Fitting a small helical binder to SepF

The surface this binder covers on SepF, a cell division protein from Euryarchaeota, is a patch of mostly hydrophobic strands bordered by loops that carry charged residues. The binder has 83 residues and three helices, and at the outset it also touches the target's N-terminal stretch.

The target sequence: MPKWFSKSSEDAGSKLDEYKEIDLSEYEMENDVRMYVKFGKISEINEIPTVKREIFEGNIVIIDISLLKNDEIVMKRLLRELKMIVEDINGDIAGVGENYIVVTPKSIKIDRNKLFGGRI

The starting binder: SDEKEREEIREIIRLIGRILVKQYLKKNPKPTKKEKESFALKYAKVFYKAFKIIIDEEFTKEQKKGFLRFAIKEILEVFEEEQ

Backbone model:
């Protein structure tokens, strides 16, 4: 359970206080979203076709690679397979931090210019 | 750690947020403040659903509000940067 989401005090956070005016009483998912963001925690290479299917359907996929990242052979194969998928559909792929890969669908390119000090 | 995880989640939200905002601005090049807030809330809910799977735990109502507020902030900052 992420503790940093549960802090009600938000100690003097001025920008976050501005968003208190937004009505949060109902948290419904809207059906008019044209591009979904999907998440998967990958444990083995045979799960790649599921990622391919989501991307072909026009969705962005966030892949948690934490279970595989320490296996150099598996990670090299994973990255090769994902890059081939992305090239076939004219999408894009980028790593985020140590544990995540983001894969985008047809004609969606990832802007690698960092807004604040970091690099992807 | 929690701090590192939060930073990674922020980077994901911003990365994807730039894609979503750029596409939105192509169709709606001068959105009002209310329109930007509505867009940000809509996609904060999408991010919430996605990241709830990562955490694999039940969120309290306050934790959900905290996440939504966090994601809204990041998406609105992307709007400022793209304009």
């Amino acid at each position: 359970m992420p503790k940093w989401f549960s802090k009600s005090s938000e100690d003097a956070g001025s920008k976050l206080d501005e968003y208190k005016e937004i009505d949060l009483s109902e948290y419904e998912m809207e059906n008019d979203v044209r591009m979904y963001v999907k998440f998967g925690k990958i444990s083995e290479i045979n799960e790649i076709p599921t990622v391919k299917r989501e991307i072909f359907e026009g969705n962005i996929v966030i892949i948690d690679i934490s279970l595989l990242k320490n296996d150099e052979i598996v990670m090299k194969r994973l990255l090769r397979e994902l890059k081939m998928i992305v090239e076939d559909i004219n999408g894009d792929i980028a790593g985020v931090g140590e544990n995540y890969i983001v894969v985008t669908p047809k004609s969606i390119k990832i802007d690698r210019n960092k807004l604040f000090g970091g690099r992807i | 750690s929690d701090e590192k995880e939060r930073e990674e989640i922020r980077e994901i939200i911003r990365l994807i947020g730039r894609i979503l905002v750029k596409q939105y601005l192509k169709k709606n090049p001068k959105p009002t403040k209310k329109e930007k807030e509505s867009f940000a809330l809509k996609y904060a809910k999408v991010f919430y659903k996605a990241f709830k799977i990562i955490i694999d735990e039940e969120f309290t109502k306050e934790q959900k509000k905290g996440f939504l507020r966090f994601a809204i902030k990041e998406i609105l900052e992307v709007f400022e940067e793209e304009q």

Every structure and binding change here is a computed prediction, not an experimental observation. Each mutant is built on the current lead, the best design so far, and compared with it. Mutations are always in the binder.

If Gln23 to Val, Lys42 to Tyr and Ala50 to Val were adopted, would they be worth keeping? Not especially; predicted binding barely changes. Position 42, on the second helix, trades a salt bridge with target Asp32 for packing against target Met29. Val50 settles against target Phe39, while position 23 still only grazes the surface. Gains and losses may cancel, and the starting design remains the lead.

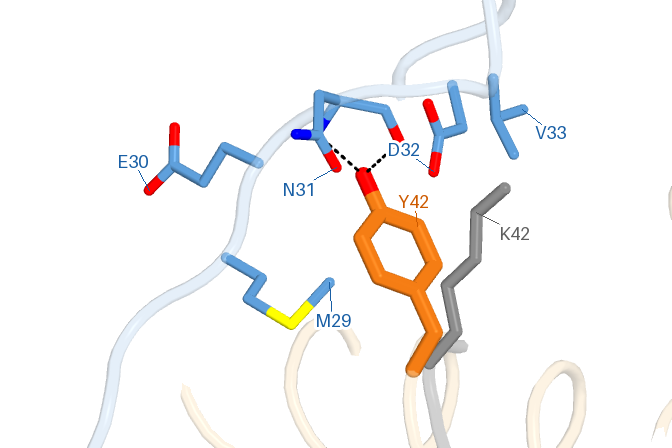
Lys42 to Tyr near target Met29, Asp32 and Val33, with the old side chain gray, the new one orange and target residues blue. In every panel, a dashed line is a polar contact in that particular model; the description keeps to bonds found in a majority of the models.

True or false: Ile16 to Gln with Lys42 to Glu strengthens predicted binding. False; it gets far weaker, and no reliable bound structure emerges. Ile16, on the first helix, rests on target Val37, Ile60 and Ile62, a greasy spot likely to suit a polar amide poorly. Glu42 would also put a negative charge beside target Asp32.

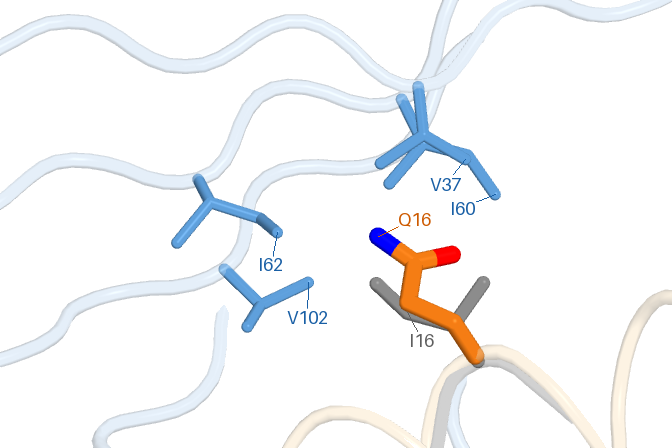
Ile16 to Gln, laid onto the earlier pose, with target Val37, Ile60 and Ile62.

How does Glu11 to Lys with Phe51 to Asn look? Poor; predicted binding deteriorates, and the binder's placement becomes uncertain. Glu11 only brushes target Val96, whereas Phe51 lies against target Ile62. Losing that hydrophobic ring is a plausible cause, though the charge reversal could also matter.

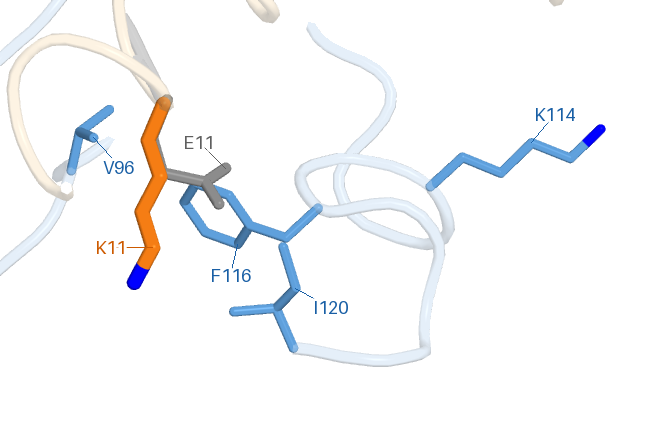
Glu11 to Lys near target Val96, Lys114 and Phe116.

Could Val46 to Ile with Ile54 to Ala cost the binder some of its grip? No, the modelled grip tightens. On the second helix, the longer Ile46 keeps target Val37 and also reaches target Val33, while little Ala54 still meets target Phe39. Binder Phe47 now joins in on target Val37, suggesting a snugger fit against the strand. This mutant becomes the current lead.

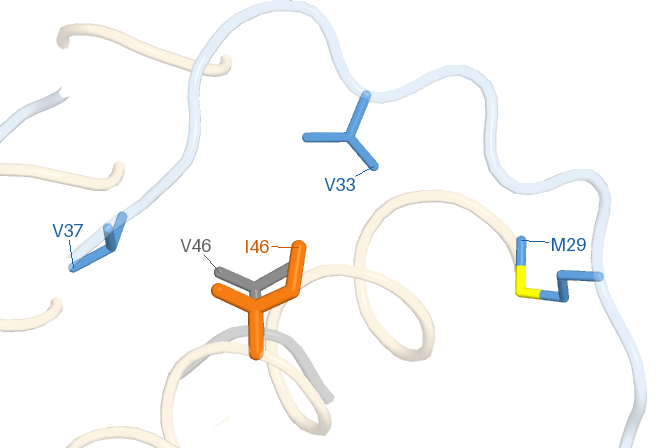
Val46 to Ile with target Met29, Val33 and Val37.

Would Phe70 to Asn with Leu76 to Lys hurt how the binder sticks? Yes, it's predicted to hurt. On the third helix, Phe70 lies against target Trp4 and Phe5, and Leu76 against target Tyr19. Asn70 holds on to Trp4 and hydrogen bonds to its backbone but loses Phe5, Lys76 finds no lasting partner, and the binder shifts. The new bond apparently cannot replace the hydrophobic packing.

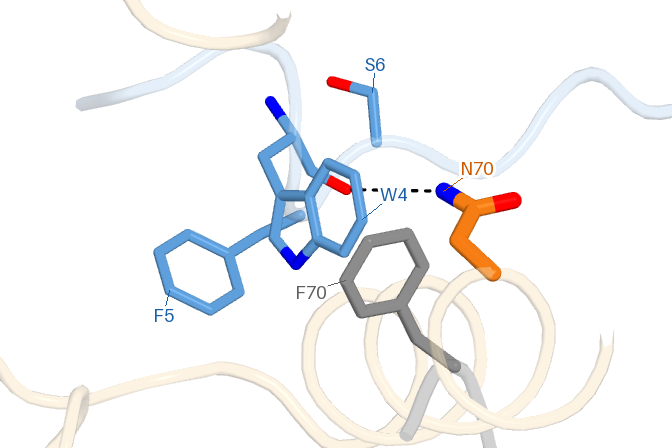
Phe70 to Asn beside target Trp4, Phe5 and Ser6.

Would Leu20 to Ser with Glu57 to Met leave the binder binding any differently from the current lead? Yes, far more weakly in the prediction, with no dependable pose. Leu20 only skims target Met35, and Glu57, in a loop, only skims target Met1. Such light contacts do not explain the drop; perhaps serine weakens the binder's own first helix.

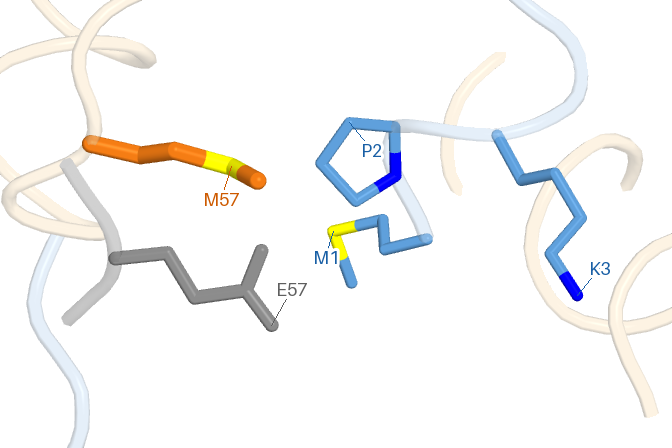
Glu57 to Met near target Met1, Pro2 and Lys3.

If Ile16 to Leu, Phe59 to Tyr and Glu62 to His were adopted, would they be worth keeping? No, predicted binding declines sharply. Leu16 keeps target Val37 and Ile60 but loses Ile62 and Val102. Tyr59 lets go of target Met1, His62 gives up packing on target Ser6, and the pose moves. Shape may matter at position 16 as well as greasiness, although this mutant cannot isolate that.

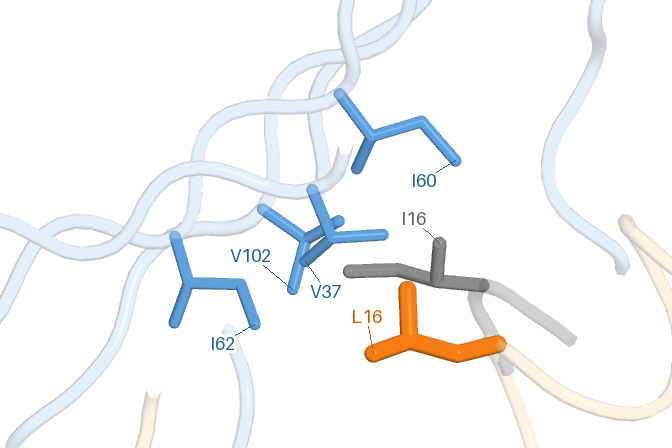
Ile16 to Leu among target Val37, Ile60, Ile62 and Val102.

True or false: Ser38 to Lys strengthens predicted binding. False; it is essentially unchanged. Neither side chain at this second-helix position makes lasting contact with the target, so the new charge probably has little to act on.

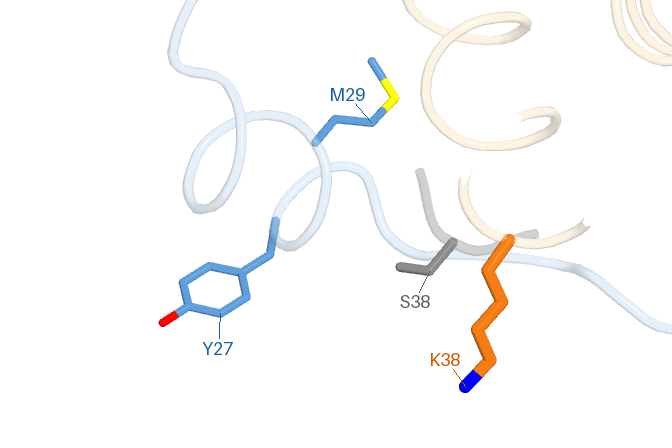
Ser38 to Lys with target Tyr27 and Met29.

How does Arg18 to Val look? Promising: predicted binding improves. Arg18, on the first helix, lies against target Lys114, while valine just grazes target Asp111. Removing a positive charge beside a lysine may help. Elsewhere, binder Gln23 gains packing on target Ile108, and binder Tyr43 hydrogen bonds to the backbone of target Met35. Val18 is carried forward.

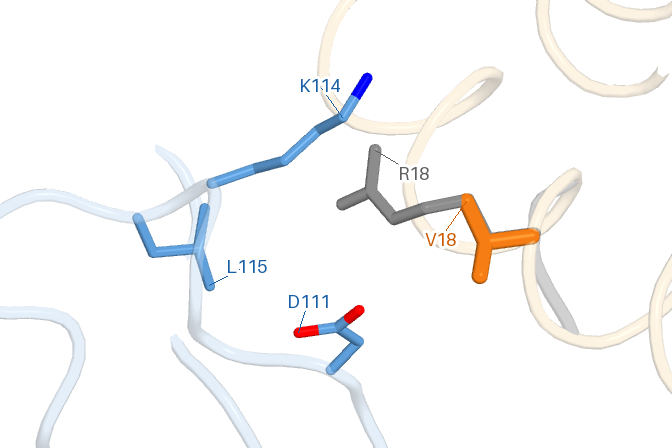
Arg18 to Val near target Asp111, Lys114 and Leu115.

Could Tyr43 to Val with Lys45 to Asp cost the binder some of its grip? Yes, the computed grip loosens. Valine has no hydroxyl to keep the bond to target Met35, and Asp45 loses lysine's faint contact with target Glu28, whose charge it now shares. Binder Phe51 also leaves target Ile62, so the second helix seems less well seated.

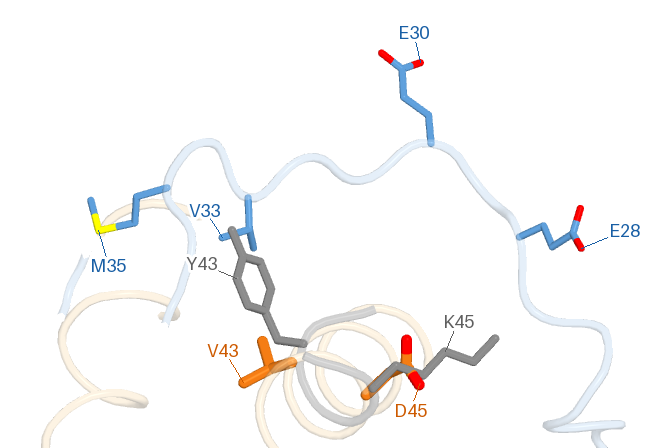
Lys45 to Asp and Tyr43 to Val with target Glu28, Glu30, Val33 and Met35.

Would Arg10 to Glu with Lys27 to Gln hurt how the binder sticks? No, it is predicted to help. Neither old side chain holds on to the target, but Glu10 packs against target Trp4 and Gln27 hydrogen bonds to target Arg34. A neutral amide is plausibly a better neighbor for arginine than lysine is. Both mutations join the current lead.

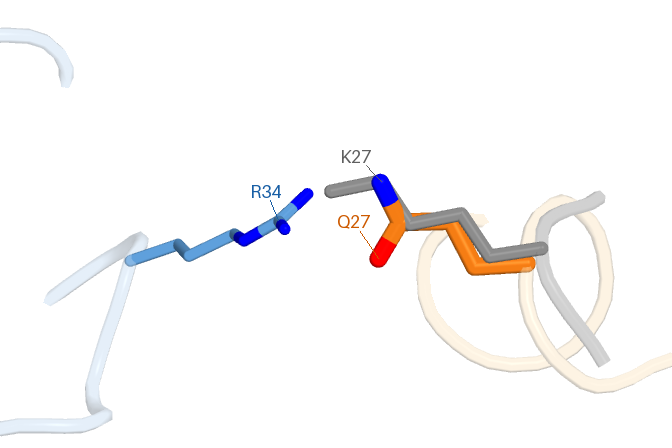
Lys27 to Gln beside target Arg34.

Would Glu5 to His, Leu20 to Tyr and Lys49 to Asn leave the binder binding any differently? Yes, more strongly, according to the prediction. Where Glu5 merely brushes target Tyr100, histidine hydrogen bonds to it and packs on both it and Asn99. Tyr20 turns light contact into packing on target Met35 and Val37, and bonds to the Met35 backbone as binder Tyr43 releases it. Asn49 has no steady partner. The first helix looks better anchored, and all three mutations are kept.

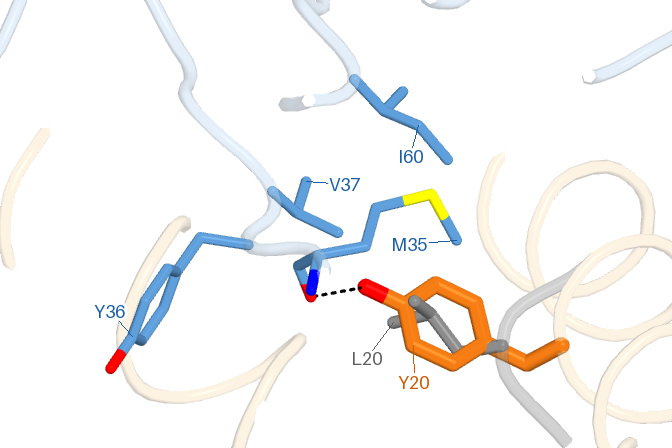
Leu20 to Tyr with target Met35, Tyr36, Val37 and Ile60.

If Ala50 to Asn were adopted, would it be worth keeping? No, predicted binding declines. Asparagine retains alanine's contact with target Val37 and adds a hydrogen bond to its backbone. However, binder Ile16 and Ile46 both lose Val37, and Ile16 loses target Ile62 too. The larger, polar side chain seems to disrupt its neighbors' packing.

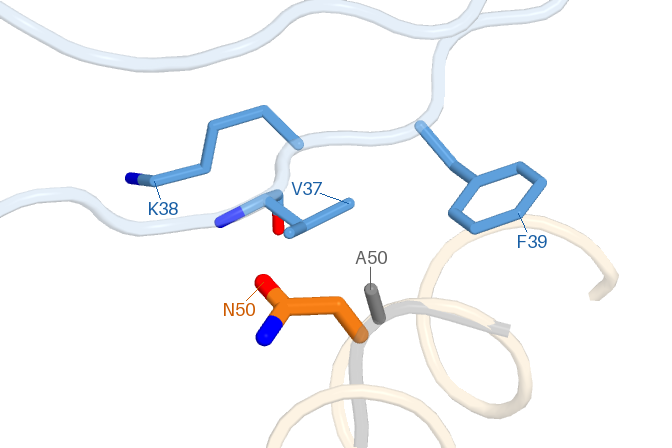
Ala50 to Asn near target Val37, Lys38 and Phe39, with the old binder laid onto the new pose.

True or false: Ile46 to Trp with Phe47 to Trp strengthens predicted binding. False; it gets much weaker. Both positions keep target Val37, with Trp46 adding target Met35 and Tyr36, and Trp47 adding target Ile62. Yet the binder shifts and its Gln23 leaves target Ile108. The two big rings probably crowd the interface.

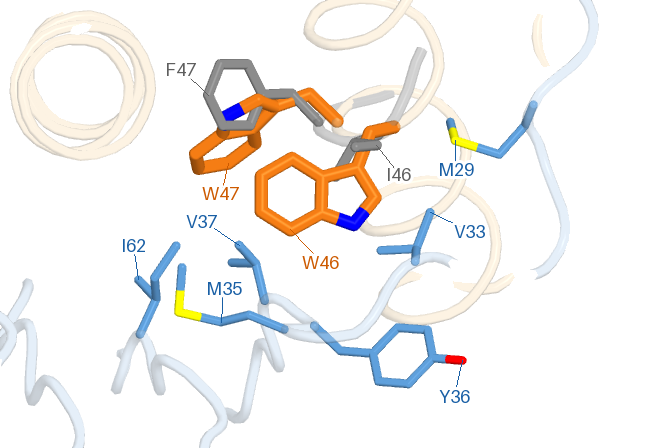
Ile46 to Trp and Phe47 to Trp with target Met35, Tyr36, Val37 and Ile62, the old binder laid onto the new pose.

How does Gln23 to Met with Ser38 to Lys look? Unremarkable, with predicted binding about the same. The pose shifts and position 23 swaps target Ile108 for Met35, seemingly an even trade. Lys38 again has no regular partner.

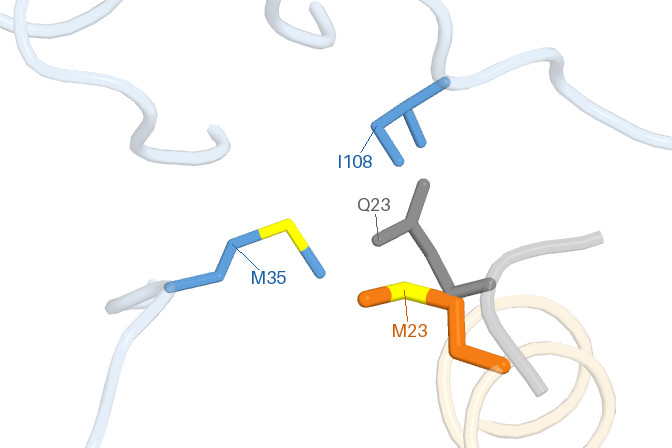
Gln23 to Met with target Met35 and Ile108.

Could Ile12 to Ala, Ala50 to Leu and Glu82 to Ser cost the binder some of its grip? Yes, the modelled grip loosens greatly. Ile12 nestles among target Ile62, Val96, Tyr100 and Val102, and alanine keeps only Val96. Leu50 reaches target Ile62, but the pose moves and binder Ile46 loses target Val37. Ser82 gives up a salt bridge with target Lys114, along with a like-charge approach to Asp111. The emptied hydrophobic pocket is a likely contributor.

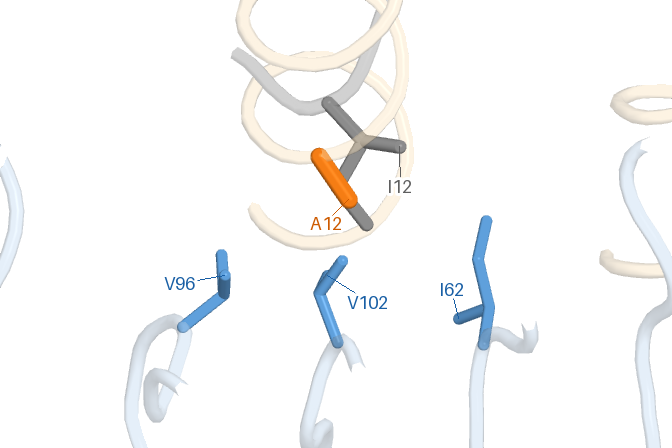
Ile12 to Ala with target Ile62, Val96 and Val102, the old binder laid onto the new pose.

Would His5 to Gln with Ala54 to Val hurt how the binder sticks? No, the prediction shows no real effect, though the pose shifts. Gln5 still packs on target Asn99 and Tyr100 without histidine's hydrogen bond, which suggests that bond is dispensable. Val54 touches target Phe39 more lightly than alanine does. The current lead stands.

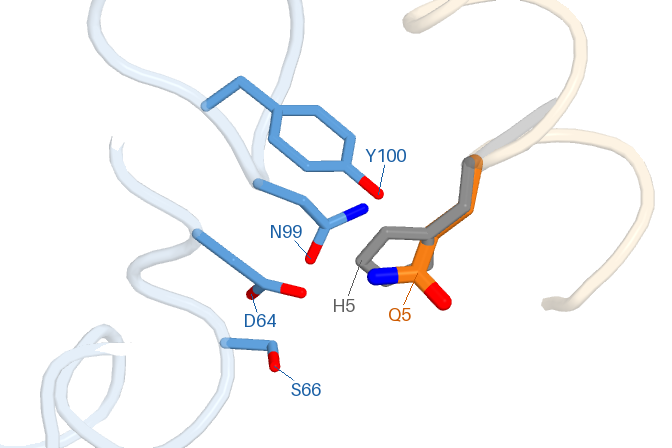
His5 to Gln near target Asn99 and Tyr100, with the old binder laid onto the new pose.

Would Glu8 to Ile, Ile9 to Arg and Phe47 to Ala leave the binder binding any differently? Yes, it is predicted to bind far more weakly, with no trustworthy pose. Glu8 hydrogen bonds to the target's Glu98 and Asn99 backbone and the Asn99 side chain, which isoleucine cannot do. Arg9 would bring charge to a spot against target Phe39 and Tyr100, and Ala47 removes a ring from target Val37. Any of these could contribute.

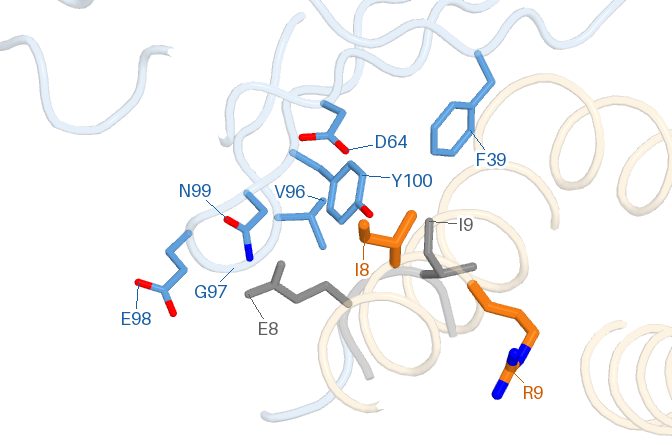
Glu8 to Ile and Ile9 to Arg, laid onto the earlier pose, with target Phe39, Glu98, Asn99 and Tyr100.

The best design overall carries Glu5 to His, Arg10 to Glu, Arg18 to Val, Leu20 to Tyr, Lys27 to Gln, Val46 to Ile, Lys49 to Asn and Ile54 to Ala. It is predicted to bind far better than the start, with a confidently modelled interface, although the Glu10 and Gln27 contacts do not persist in it.

Its sequence: SDEKHREEIEEIIRLIGVIYVKQYLKQNPKPTKKEKESFALKYAKIFYNAFKIAIDEEFTKEQKKGFLRFAIKEILEVFEEEQ

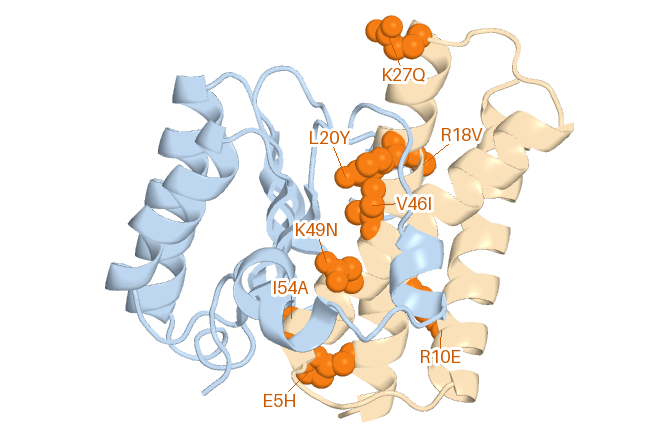
The whole final complex, with the target pale blue, the binder pale orange and side chains that differ from the start as orange spheres.

So what does SepF want? The predictions favor a well-fitted hydrophobic center. Binder Ile9, Ile12, Ile16 and Ile19 cover target Phe39, Ile60, Ile62, Val96 and Val102, while Ile46, Phe47 and Phe51 close in on target Val37 and Phe39. Small nonpolar side chains suit binder positions 50 and 54.

At the rim, the predictions favor binder Glu8 bonding to the target loop at Asn99, histidine or glutamine at position 5 against target Tyr100, and Tyr20 reaching the target Met35 backbone. Binder Lys22 pairs with target Asp111, and Glu81 and Glu82 with target Lys114, where valine is preferred to arginine at nearby binder position 18. The things to avoid are polar or shrunken replacements for the central isoleucines and phenylalanines, paired tryptophans over the strands, and hydrogen bonds gained at the expense of packing.